The target is a DUF35 domain-containing protein from Actinomycetes, possibly a single domain of it: MAVTLCVPPRPGELCAPVRFLLRQDSVVLELTARHRITGVEWDEDEQAVAMLVEITDPQTARPVDVRIDVVKAGAPSADGRSRLIGRVVRDGRDYAVVGTYLGVVADEN

The starting design is a 70-residue helical minibinder: SEKERVLEEISKLFVLLEEPKVRKNKKMRRAVRKRIVSIVDESTSLSGKAKKRLKRFVKAMKKANDNRNQ

Here is the predicted structure of the unmutated complex.
Amino acid sequence: MAVTLCVPPRPGELCAPVRFLLRQDSVVLELTARHRITGVEWDEDEQAVAMLVEITDPQTARPVDVRIDVVKAGAPSADGRSRLIGRVVRDGRDYAVVGTYLGVVADEN
Amino acid sequence: SEKERVLEEISKLFVLLEEPKVRKNKKMRRAVRKRIVSIVDESTSLSGKAKKRLKRFVKAMKKANDNRNQ
């Protein structure tokens, strides 16, 4: 099931695939406001979690900040703006990849 | 339209970045990103704001994917 942290793509809209490598347990990434996160997986070559995102309208959609956390499965989440993106196995252990919407990038204007 | 053609070409290059041969090769990734920026810079159909947003996004992708010293 695809996940959006802000606004989903419109039906039929042309999407471009993007792969983000998550090398830290918590990282802030810049996405376009209009996106669909299609999954997460372990990248054996890069030794990192890969997050697969489809973006649309990068020429007009506003940039937004999101925080992506890679946490041990079962860790509690108290943030209502957080969403489970998916799960991965790393070193034989289950991890949850959680995204949190942080807001529109302030220097857009 | 010309704007649509430019955006379709850029989208194809984003797809190319995800091909295994390109994705695994830093030199190839750099060449494809440079091609994207070149198309954006040379475009007369994209607004200055659209160009800025596209280049900003390419830079964000590079930062996320190429930085091993996070």

The site is a stretch of the target's strands and the loops beside them. From helix 1, binder F14, V15 and E18 lie along target A16 to R19, while from helix 2, binder R23 sits by target R19 and binder K24 pairs with target D45. Helix 4 runs from the target's P58 to R62 loop, across the nonpolar strand residues V18, F20 and I55, to target L21, and the binder's tail ends near target R23.

All structures and effects on binding described here are computed rather than measured, so they may be mistaken. Each mutant carries one substitution and is compared with the reference, the best design so far, which at first is the starting design.

Under the R68S substitution, interaction with the target is predicted to be unaffected. Binder R68, in the tail, only grazes target R23, and serine makes no lasting contact. The long, charged side chain seems to contribute little here, and the reference stays.

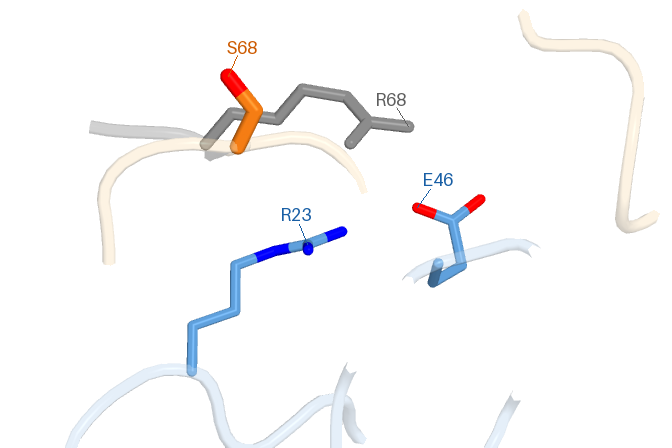
R68S near target R23 and E46, with the old side chain in gray, the new one in orange and target residues in blue. These views use one predicted model apiece and draw its polar contacts as dashes; the discussion ignores those that don't recur across predictions.

Per the model, R23W in helix 2 probably does not alter affinity. Binder R23 rests against target R19, putting like charges together, whereas tryptophan finds no stable partner. Elsewhere, binder R68 gains contact with target L21, but the losses include the salt bridge from binder K24 to target D45. Any relief of repulsion may be offset, and the substitution is not kept.

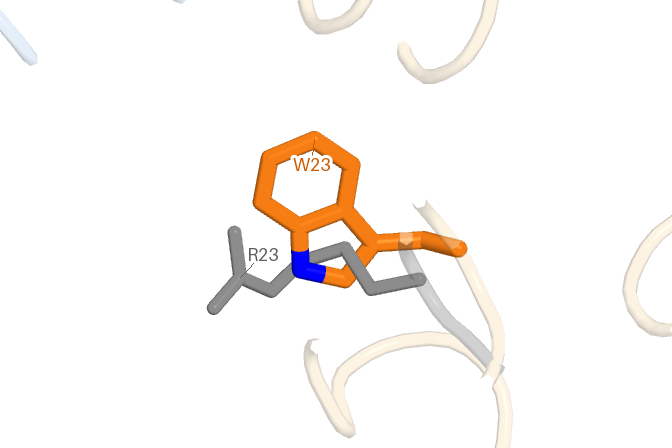
R23W, with the old binder laid onto the new pose and no target residue near enough to draw.

The modelled interaction between the target and the Q70T mutant is essentially unchanged. The binder's terminal glutamine lies against target R23 and Q24, with a backbone hydrogen bond to the latter. Threonine holds none of these contacts, which suggests that they are worth little, as is common at a flexible chain end. Q70 stays.

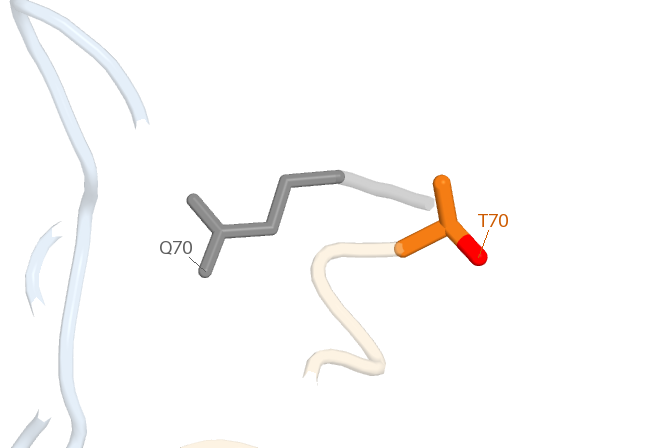
Q70T, with the old binder laid onto the new pose and no target residue within drawing range.

Mutant F57N is predicted to be affinity-lowering. Binder F57, in the middle of helix 4, covers target V18, F20, T32 and I55. Asparagine is smaller and polar, a poor match for this largely nonpolar patch. The mutant cannot be placed reliably on the target, so lost hydrophobic packing is a likely explanation rather than a visible one. The reference keeps F57.

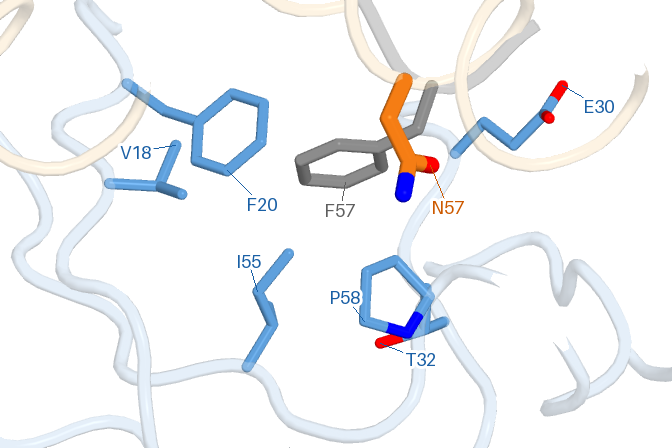
F57N laid onto the earlier design's pose, among target V18, F20, T32 and I55.

R53E is expected to leave the design a weaker binder. Binder R53, on helix 4, stretches along target Q59, T60 and R62 and donates a hydrogen bond to the T60 backbone. Its closeness to the positive R62 might seem to invite a charge reversal, but glutamate is shorter and cannot donate that bond. This may account for the loss, although the mutant's pose is too uncertain to tell. R53 is retained.

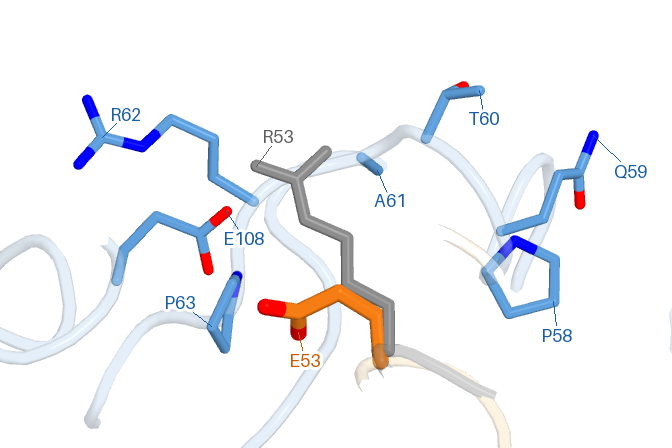
R53E laid onto the earlier design's pose, beside target Q59, T60 and R62.

Here is what M61L does in the model: it keeps affinity about the same. Binder M61, on helix 4, touches target V18, and leucine touches both V18 and F20. One sizeable nonpolar side chain appears to stand in for another, and the added contact is not enough to change the reference.

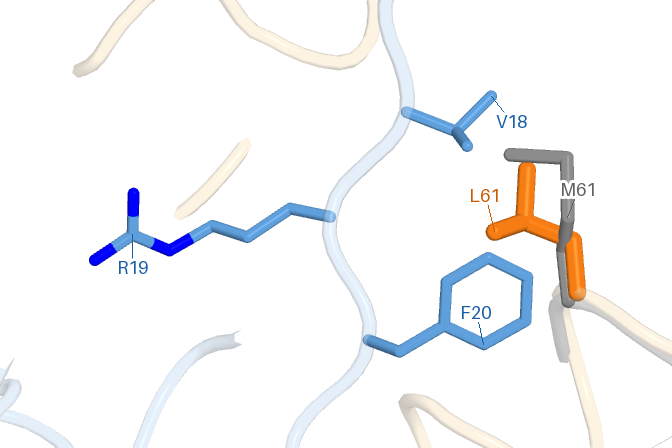
M61L next to target V18, R19 and F20.

With I10L, the predicted interaction is strongly favored. Binder I10, on helix 1, has no consistent contact with the target, but leucine reaches L14 in a target loop. Binder F14 now also meets L14, and binder L7 meets target E13, although binder E4 comes near that same acidic residue. Moving the side chain's branch one carbon outward plausibly lets the helix and loop close into a small hydrophobic cluster. This mutant becomes the reference.

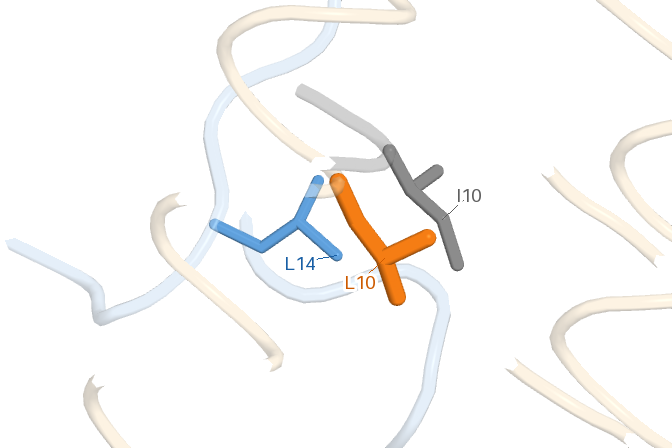
I10L beside target L14.

According to the model, R68S probably leaves affinity unaltered in this new background. Where arginine only brushes target R23, serine lies against target L21 and makes a backbone hydrogen bond to R23. Meanwhile, binder L7 loses touch with target E13 and Q59, and binder E4 moves away from E13. The changes may cancel, and R68 remains.

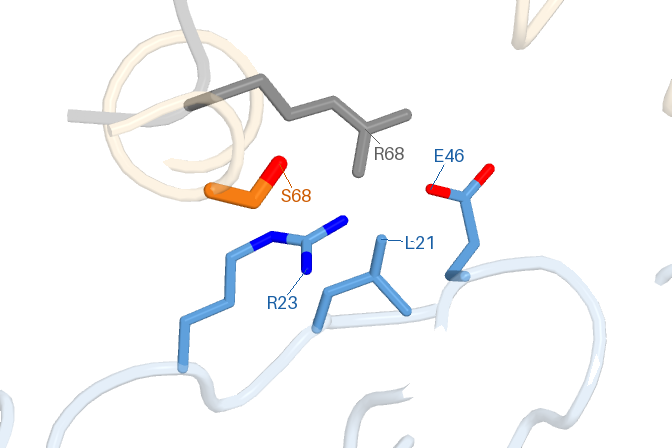
R68S with target L21, R23 and E46.

The computed interaction between the target and the M61V mutant benefits. Binder M61 contacts target V18 and F20 in the current reference, while the shorter valine scarcely reaches V18. The gains lie elsewhere on helix 4: binder R56 settles against target E30, and binder N67 forms hydrogen bonds with the target's L21 backbone and R23. A smaller side chain may let the helix seat in a way that methionine and leucine do not, though leucine was tried in an earlier background. M61V joins I10L in the reference.

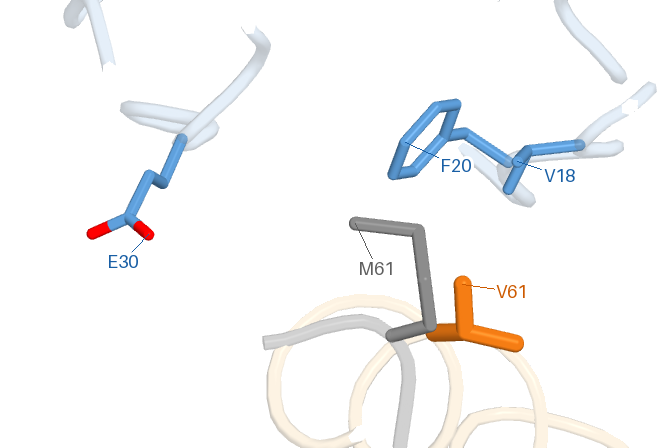
M61V with target V18, F20 and E30.

Mutant A60V is modelled as affinity-enhancing. Binder A60, on helix 4, makes only glancing contact with target E30. Valine presses against both E30 and the ring of target F20, so its extra methyl groups probably fill space that alanine leaves open. A60V is carried forward with I10L and M61V.

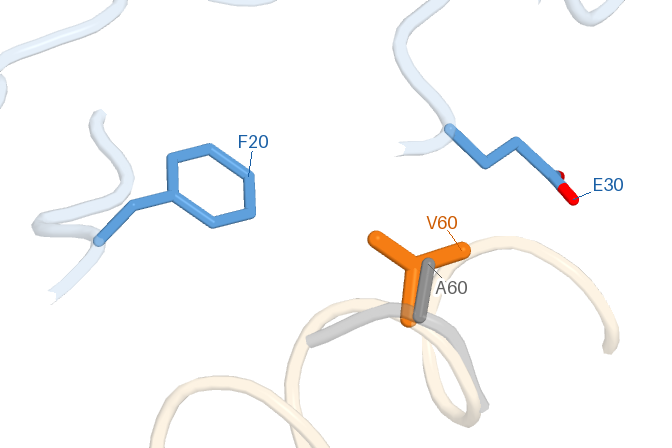
A60V beside target F20 and E30.

E4F leaves the design an equally good binder in the prediction. Binder E4, early in helix 1, sits near the like charge of target E13. Phenylalanine removes that pairing and leans on target G12 instead. Both changes sound helpful, but they apparently count for little at the rim of the site, and the reference is unchanged.

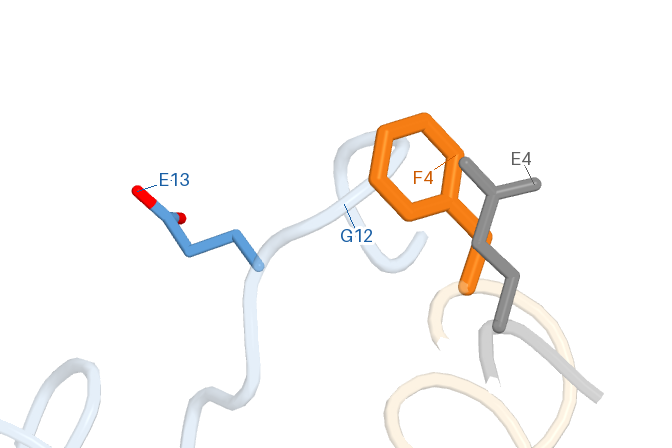
E4F near target G12 and E13.

As for L7Y, its computed effect is to hold affinity about level. On helix 1, leucine and tyrosine both contact target E13, L14 and Q59, and in the mutant binder E4 is no longer close to E13. The aromatic ring is accommodated but finds no new partner, so L7 stays.

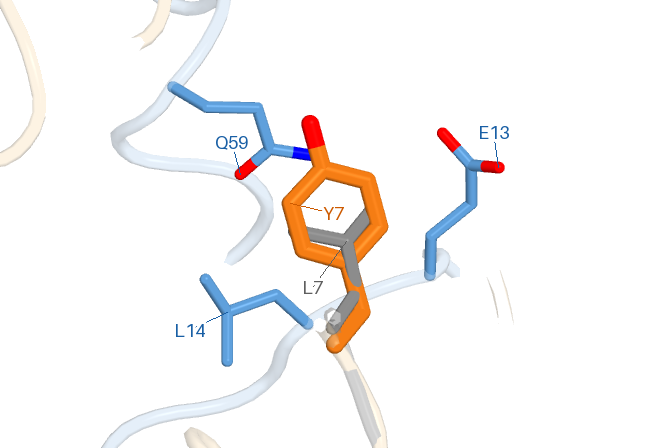
L7Y among target E13, L14 and Q59.

Under A50Y, interaction with the target is predicted to be strongly disfavored. Binder A50, on helix 4, sits against target Q59, whereas tyrosine keeps no regular contact and the binder shifts position. Binder F57 and V60 pick up contacts along target T56 to P58, while binder L7 loses target E13 and L14. The likely cause is a ring too large for the space next to Q59. The mutant is set aside.

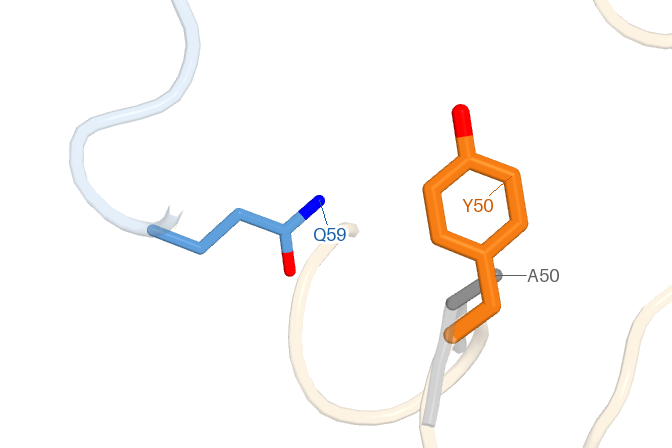
A50Y near target Q59, with the old binder laid onto the new pose.

Per the model, E4R probably makes no real difference to affinity. Arginine replaces the like charge near target E13 with an opposite one, yet hardly touches that residue. Together with E4F, this suggests that binder position 4 is too peripheral for its charge to matter much. The reference keeps E4.

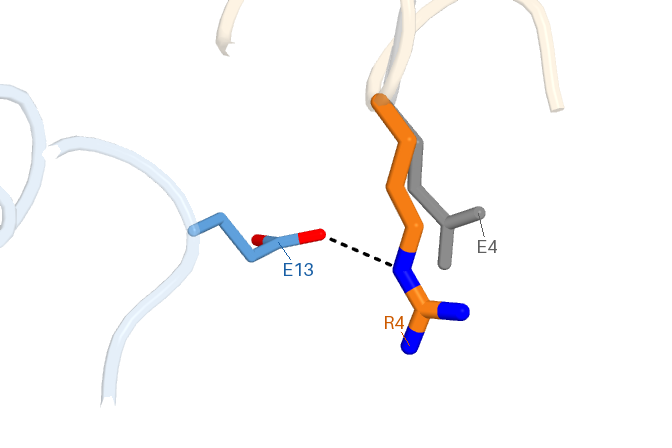
E4R near target E13.

The interaction between the target and the R53K mutant is expected to be unaffected. Lysine still lies along target Q59 and T60, but gives up both the hydrogen bond to the T60 backbone and the close approach to target R62. That bond therefore seems dispensable, or its loss is balanced by less repulsion. Read alongside R53E, the result points to a preference for a long, positive side chain. R53 stays.

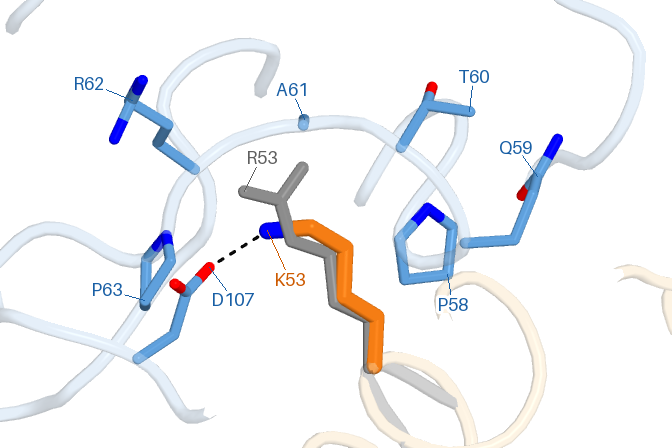
R53K alongside target Q59, T60 and R62.

Mutant N67Q is predicted to be affinity-preserving. Binder N67, at the end of helix 4, hydrogen-bonds to the target's L21 backbone and to target R23. Glutamine keeps the backbone hydrogen bond to R23 and trades the other bonds for packing against L21. The exchange appears roughly even and is not adopted.

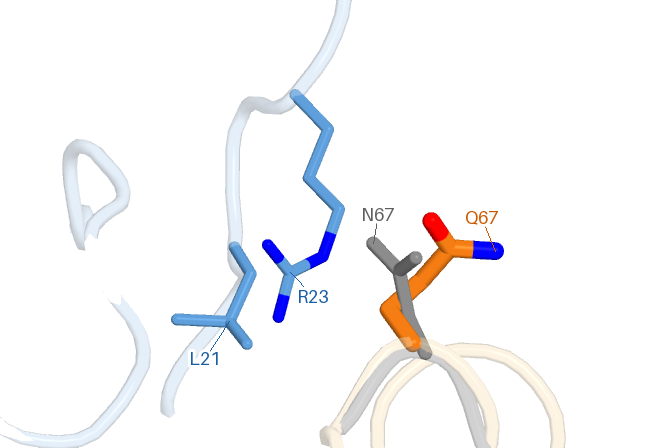
N67Q with target L21 and R23.

L54R leaves the design a much weaker binder, by the model's estimate. Binder L54, on helix 4, rests against target Q59. The arginine mutant yields no trustworthy pose, so its contacts cannot explain the result. One reasonable inference is that a long, charged side chain fits badly where a compact, nonpolar one meets the loop. L54 is retained.

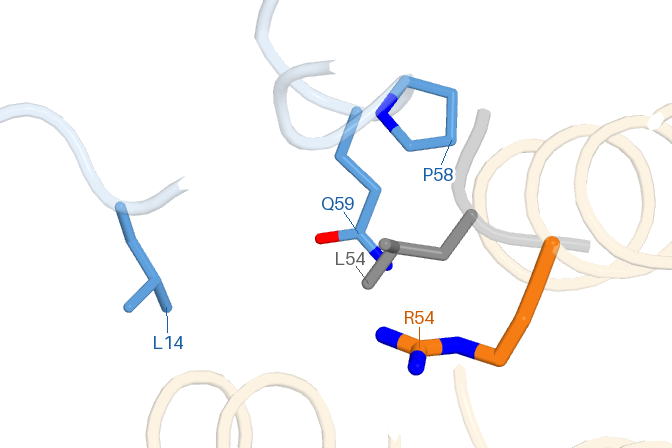
L54R with target L14, P58 and Q59.

Here is what L10W does to predicted affinity: it lowers it sharply. Binder L10 nestles against target L14, but tryptophan contacts target A16 and I55 instead, and the binder is displaced. Binder L54 and V61 gain packing with target P58 and V18, respectively, while binder L7 loses target E13 and Q59. Since isoleucine and tryptophan both fare far worse than leucine, shape seems to matter here more than nonpolar bulk. L10 stays.

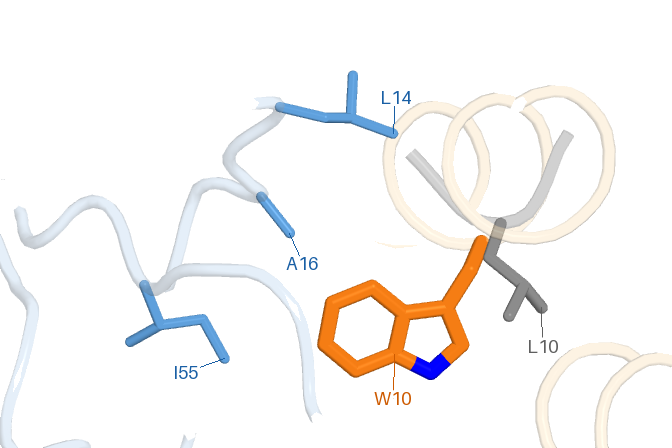
L10W with target L14, A16 and I55.

The best design of the series carries I10L, A60V and M61V, and is predicted to bind far better than the start, with a confidently modelled interface. Its sequence is: SEKERVLEELSKLFVLLEEPKVRKNKKMRRAVRKRIVSIVDESTSLSGKAKKRLKRFVKVVKKANDNRNQ

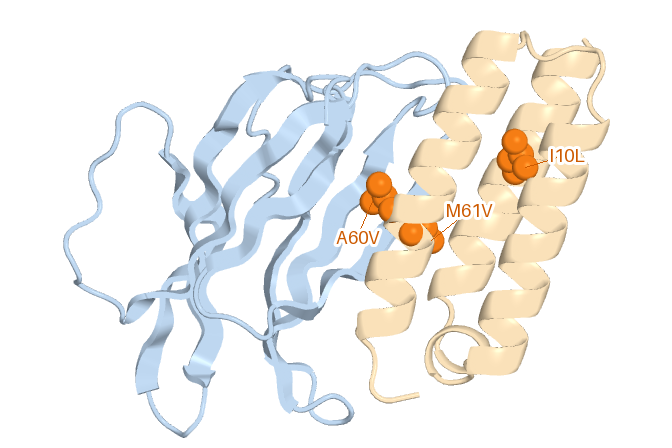
The whole final complex, with the target in pale blue, the binder in pale orange and the side chains of I10L, A60V and M61V as orange spheres.

Against this target, the predictions favor nonpolar side chains of closely matched size on binder helices 1 and 4. Leucine suits position 10, where it joins binder L7 and F14 around target L14. Phenylalanine at 57 covers the strand surface at target V18 and I55. Valine is preferred at both 60 and 61, a step up in size at the first, where it reaches target F20 and E30, and a step down at the second, where it may let the helix settle. Facing the target's Q59 loop, the favored set is a small residue at 50, leucine at 54, and arginine or lysine at 53.

The predictions disfavor large aromatic rings at binder positions 10 and 50, a small polar residue at 57, arginine at 54 and a negative charge at 53. Binder positions 4, 7, 23, 67, 68 and 70 tolerate the substitutions tried without gaining from them, even where a like-charge pairing is removed. The expected gains in affinity come from small adjustments of shape where the binder meets target L14, V18 and F20.